Antibody replacements against a TOBE domain-containing protein from Dermacoccus

The target is a TOBE domain-containing protein from Dermacoccus, and the sequence used here may be only one domain of it.

Target sequence, numbered from its first residue: MAGHSGFIGSPAMNLFEVPIKDGKVLLGTSSIPMPTSANPKANRVTLGIRPEDLAPADEGLKVDVVMVEELGADAYVYGKTQADGEEYQVMARVDGRRPPKKGDTIFFAPKTDHIHLFDVETGERVND

Starting antibody, with the heavy and light variable chains each numbered sequentially: VH: EVQLVESGGGLVQPGGSLRLSCAASGFTVSEATLHWVRQAPGKGLEWVGLIVNIMDSIIYDPKFQDRATISADNSKNTAYLQMNSLRAEDTAVYYCARSIAGVIVYWGQGTLVTVSS VL: DIQMTQSPSSLSASVGDRVTITCRASRDIYNRLNWYQQKPGKAPKVLIYYADRLEEGVPSRFSGSGSGTDYTLTISSLQPEDFATYYCLQSDDSPLTFGQGTKVEIK

The structures and the outcomes alike are computed by models, and no effect described here has been tested in an experiment.

The first step combines light Y49D, in the framework, + light R53Y, in CDR-L2. Together they are predicted to be strongly deleterious, so the starting design remains the current lead. In that lead, light Y49 rests against target L71, while light R53 forms a salt bridge with target D74 and also lies near the like-charged target R93. With both replacements the model finds no reliable placement for the antibody. A plausible reading is that aspartate cannot supply the nonpolar contact tyrosine makes with L71, and that tyrosine cannot supply the positive charge that pairs with D74. The two effects are not separated.

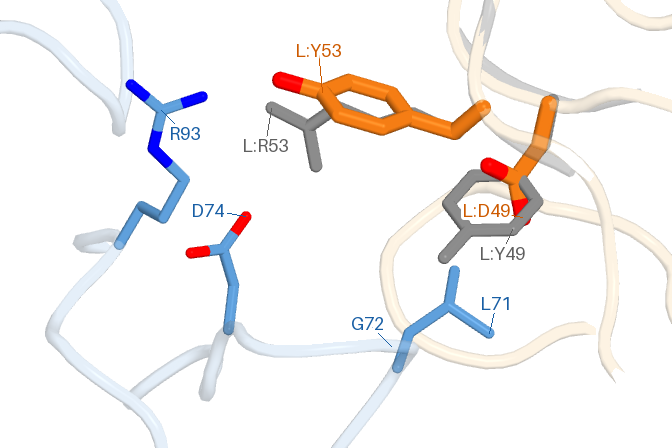
Light Y49D and R53Y laid onto the earlier design's pose, with the old side chains in gray, the new ones in orange and target residues L71, G72, D74 and R93 in blue. In every panel, a dashed line is a polar contact in that particular model; the text counts only contacts that most of the models share.

The next step makes two replacements in CDR-L3, light S91H + light L96F. The predicted loss is again large, and neither is carried forward. Light S91 only grazes target S10 in the current lead, and light L96 has no lasting contact with the target, so little direct binding surface is at stake. Even so, the modelled complex no longer has a dependable arrangement. The contacts do not explain this; both new side chains are bulkier, and they may disturb the packing of the loop itself.

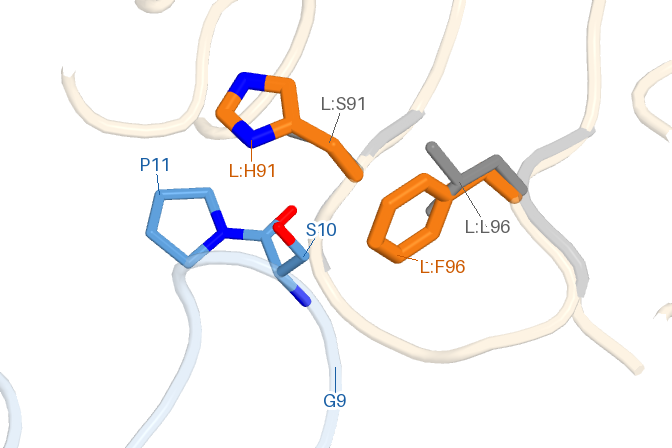
Light S91H and L96F laid onto the earlier design's pose, near target residues G9, S10 and P11.

Heavy I54L, in CDR-H2, + light S94Y, in CDR-L3, form the third step. This pair is expected to reduce affinity severely, and the current lead is unchanged. Heavy I54 packs against target V66, one nonpolar side chain on another, and light S94 makes only slight contact with target G9. Neither replacement can be placed with confidence in the new model. Leucine is as nonpolar as isoleucine and similar in size, so simple chemistry gives no clear reason for the loss, and the step does not show which replacement is responsible.

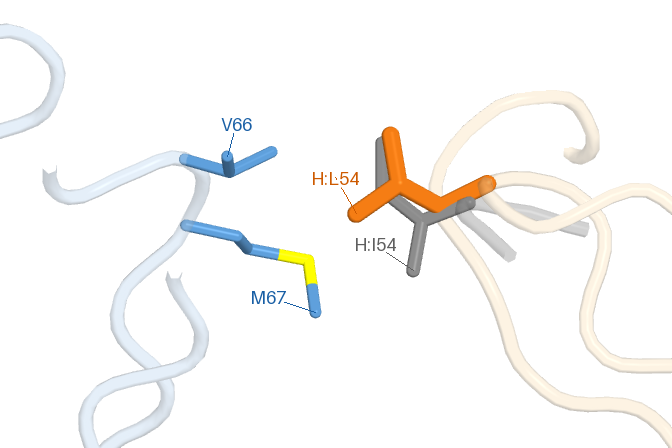
Heavy I54L laid onto the earlier design's pose, near target residues V66 and M67.

Two neighbors in CDR-H3 change next, heavy R98Y + heavy S99I. The result is a predicted loss, plain but smaller than the earlier ones, and both are dropped. Before and after, these two positions touch target E69 only lightly. The one recorded change lies elsewhere: heavy I54 no longer packs on target V66. Removing the positive charge of R98 close to the acidic E69 may contribute, since tyrosine and isoleucine offer no charge in return.

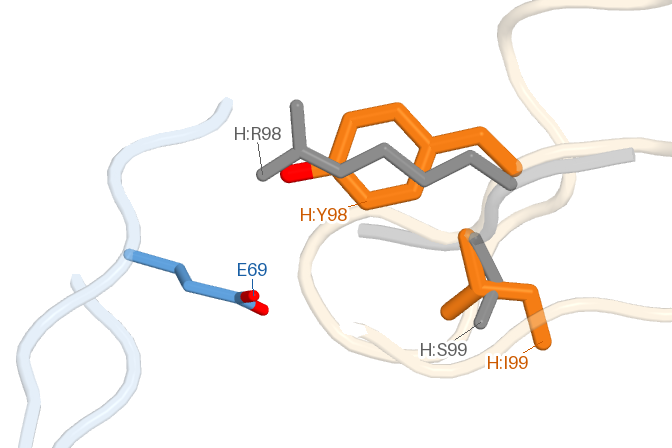
Heavy R98Y and S99I beside target residue E69.

Heavy S99D + heavy G102R, both in CDR-H3, come next. They are predicted to be beneficial, and both are carried into the current lead. Where G102 merely brushed target S10, P11 and Y78, R102 lies against P11, Y76, Y78 and M91. Heavy I54 also gains contact with Y78, while light Y50 shifts from Y76 to D74. The larger surface offered by arginine, where glycine has no side chain, is a likely source of the gain. D99 is harder to account for, because it places a negative charge near target E69, which should be unfavorable on its own. The step does not divide the credit.

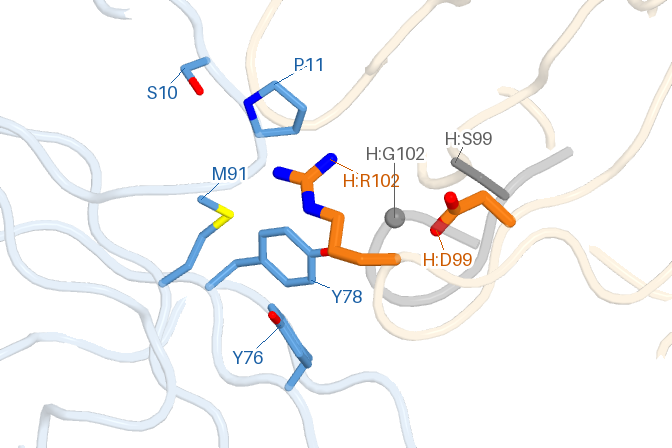
Heavy S99D and G102R near target residues S10, P11, Y76, Y78 and M91.

Position 102 changes again, this time alone: heavy R102D. The replacement is predicted to be beneficial, and it joins D99 in the current lead. The gain comes although contact shrinks, since D102 keeps only Y76 of the four target residues that R102 touched. The contacts therefore do not explain the improvement. What the step does show is that, with D99 present, the model prefers a short acidic side chain here to a long basic one.

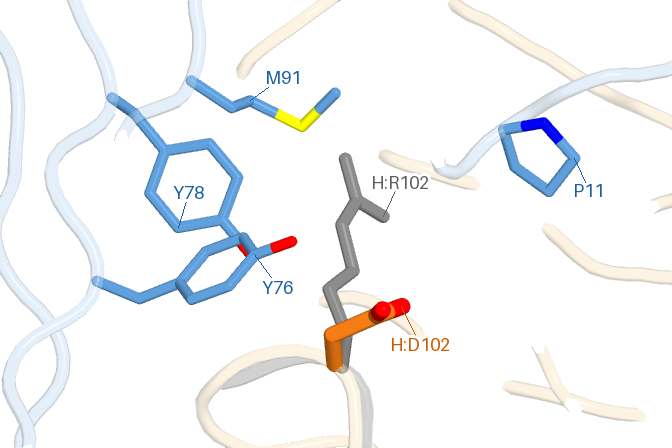
Heavy R102D near target residues P11, Y76, Y78 and M91.

Heavy A101V, in CDR-H3, + light S94H, in CDR-L3, are predicted to be strongly deleterious as a pair, and neither is kept. The losses in contact are small. V101 keeps the hydrogen bond from its backbone to target E69, still packs on L71 and Y76, and adds E69 and E70. H94 exchanges G9 for S10 while holding P11, and light R32 loses its contact with A12. One possible reason is that valine is too bulky for the space alanine fills, but H94 may share the blame.

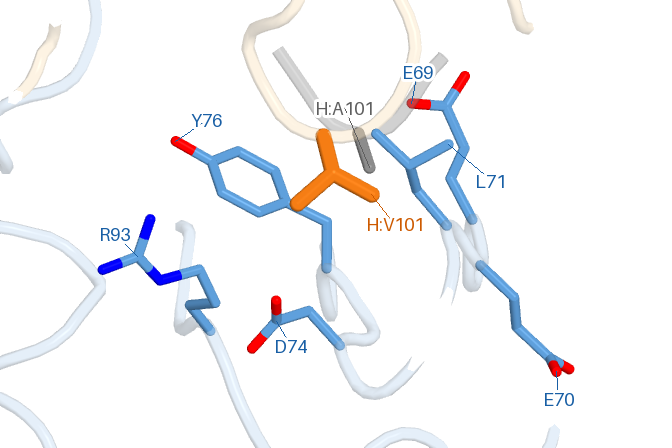
Heavy A101V near target residues E69, E70, L71, D74, Y76 and R93.

Heavy T28D, in CDR-H1, + light S94D, in CDR-L3, make up the following step. The combination is predicted to be neutral, so the current lead stands. Position 28 has no lasting contact with the target either way, which fits a replacement of little consequence. At light position 94, aspartate still packs on target G9 but gives up P11, a small change that comes with no clear penalty.

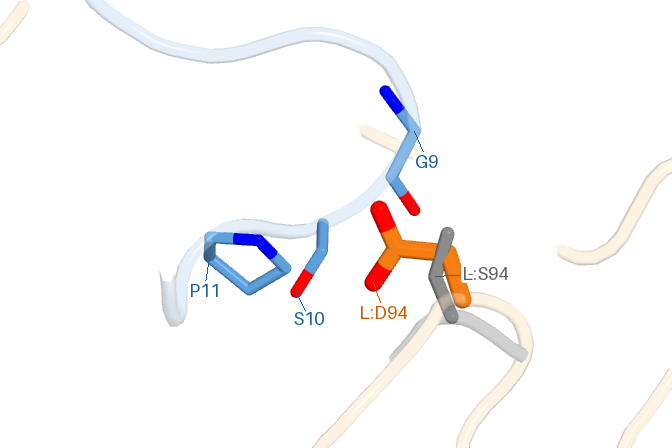
Light S94D near target residues G9, S10 and P11.

Next, heavy I100L + heavy A101K alter adjacent CDR-H3 residues. A large predicted loss follows, and the current lead is retained. In it, I100 lightly touches target E69, E70 and L71, while A101 makes its backbone hydrogen bond to E69 and packs on L71 and Y76. The variant has no trustworthy pose. Lysine is long and charged where alanine is small and nonpolar, so it may fit poorly against L71, though I100L changes at the same time.

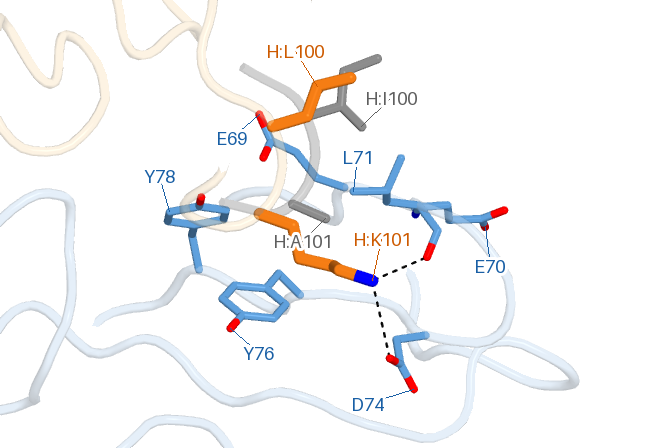
Heavy I100L and A101K near target residues E69, E70, L71, D74, Y76 and Y78.

Heavy D99H, in CDR-H3, + light D93E, in CDR-L3, are expected to reduce affinity, and D99 and D93 both stay. H99 makes light contact with target E69 and Y78 and removes the like-charge pairing with E69, which might have been expected to help. E93 loses the packing that D93 has on S10 and only skims G9. That lost contact may play a part, but the contacts give no clear reason why aspartate suits position 99.

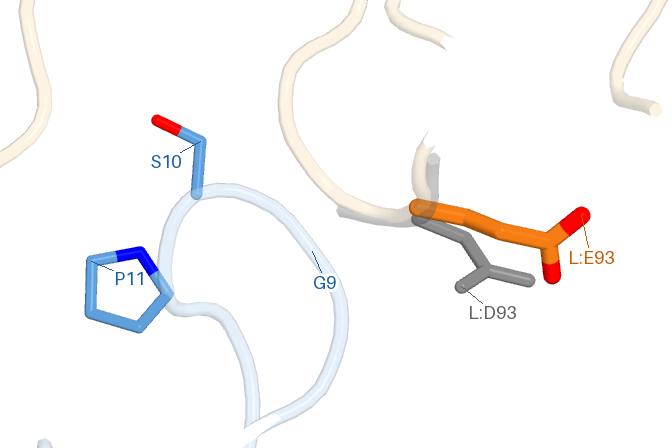
Light D93E near target residues G9, S10 and P11.

Heavy V105I, near the end of CDR-H3, is tried alone. It is predicted to be neutral and is not adopted. Valine and isoleucine both pack on target L71, and as both are nonpolar and branched, the extra carbon appears to add nothing of note.

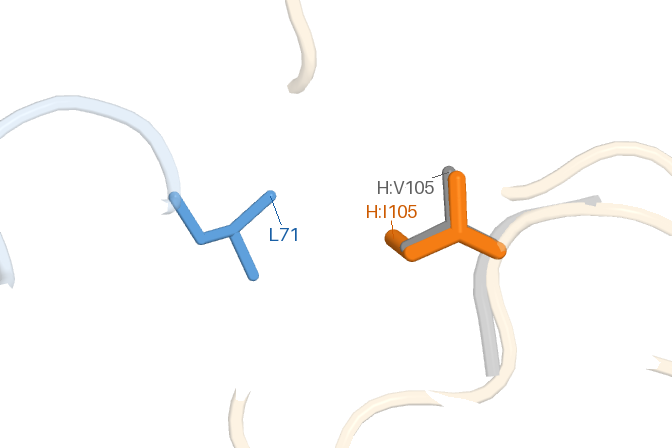
Heavy V105I beside target residue L71.

Heavy D102P, in CDR-H3, + light S94Y, in CDR-L3, are the next replacements. They are predicted to be strongly deleterious, and the current lead is kept. D102 packs on target Y76, and S94 on G9 and P11; with both changed, no firm pose remains. Proline stiffens the backbone and carries no charge, which may not suit this loop. Tyrosine 94 also accompanied a large loss alongside heavy I54L, but it has not been tested alone.

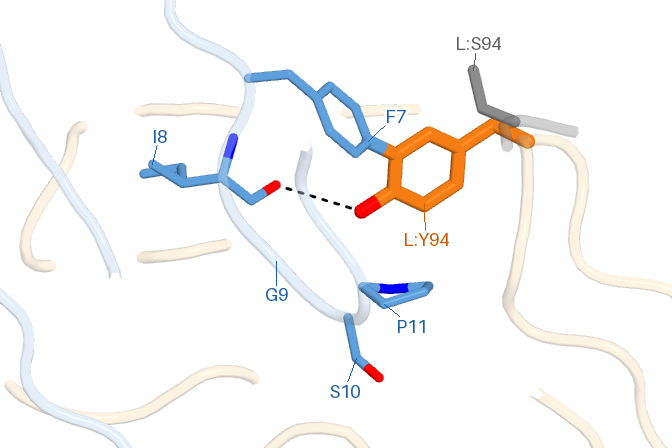
Light S94Y near target residues F7, I8, G9, S10 and P11.

Light D92T + light S94P, both in CDR-L3, follow. Their combined effect is predicted to be neutral, and neither is carried forward. D92 forms a salt bridge with target R50, whereas T92 reaches R50 through a hydrogen bond from its own backbone. P94 packs on S10 instead of G9 and P11. Heavy V52 and D102 each gain contact with P11, and light R32 gains a hydrogen bond to Y76. These new contacts may offset the lost salt bridge.

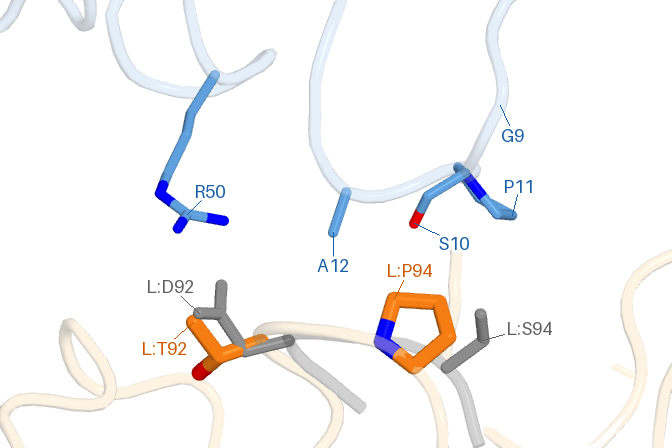
Light D92T and S94P near target residues G9, S10, P11, A12 and R50.

Heavy V52N, in CDR-H2, + light S94W, in CDR-L3, are predicted to be beneficial, and both enter the current lead. N52 only skims target Y78, where V52 had no lasting contact. W94 does more: it packs on S10 and P11, and its side chain hydrogen-bonds to the backbone of G9. Heavy E31 gains packing on M67, while heavy I54 leaves V66 and light Y50 leaves D74. Tryptophan's broad aromatic surface and its ability to hydrogen-bond make it a likely contributor, although N52 arrives with it.

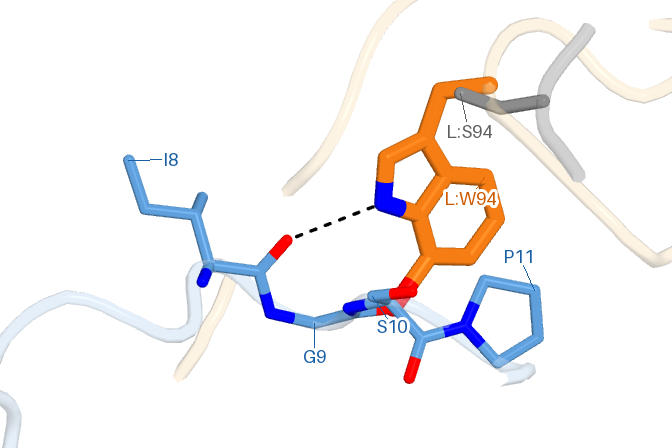
Light S94W near target residues I8, G9, S10 and P11.

This last lead is the best design overall, and it is predicted to be far better than the start. It carries heavy V52N, S99D and G102D + light S94W.

Final antibody, heavy and light chains: VH: EVQLVESGGGLVQPGGSLRLSCAASGFTVSEATLHWVRQAPGKGLEWVGLINNIMDSIIYDPKFQDRATISADNSKNTAYLQMNSLRAEDTAVYYCARDIADVIVYWGQGTLVTVSS VL: DIQMTQSPSSLSASVGDRVTITCRASRDIYNRLNWYQQKPGKAPKVLIYYADRLEEGVPSRFSGSGSGTDYTLTISSLQPEDFATYYCLQSDDWPLTFGQGTKVEIK

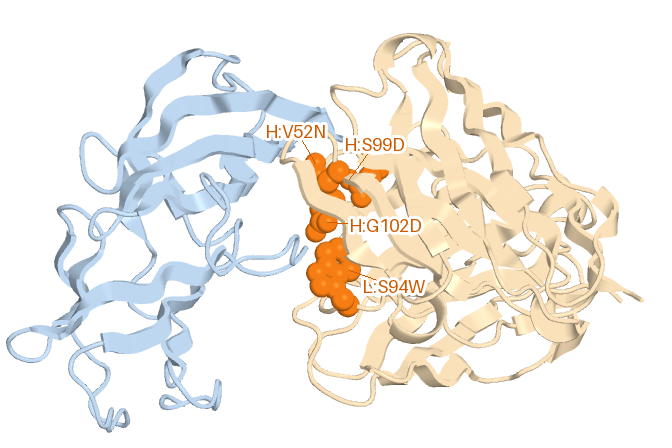
The whole final complex, with the target in pale blue, the antibody in pale orange and the side chains that differ from the start shown as orange spheres.

Taken together, the predictions favor a binder with a nonpolar center and charged contacts around it. In the heavy chain, I100, A101 and V103 pack on target L71, and I54 and M55 cover M67, Y78 and Q89. Position 101 appears to want a small side chain, since valine and lysine both come with large losses, though never alone. Position 105 accepts valine or isoleucine. At position 102, aspartate is preferred to arginine in a direct comparison, while proline is best avoided. Aspartate is also favored at 99 over isoleucine or histidine, but always in company and without a clear reason.

In the light chain, the predictions favor tryptophan at 94, over G9, S10 and P11. This is not a general preference for aromatic residues, because tyrosine there accompanies large losses twice. Light Y49 supplies a nonpolar contact to L71, and R53 a positive charge for D74; replacing both at once is costly. Acidic D92 suits target R50, though threonine is tolerated alongside P94. Light R32 with E52, and heavy E31 with K102, complete the modelled salt bridges, but neither position has been varied. The predictions also advise against bulkier side chains at light 91 and 96 together, even though those residues hardly touch the target.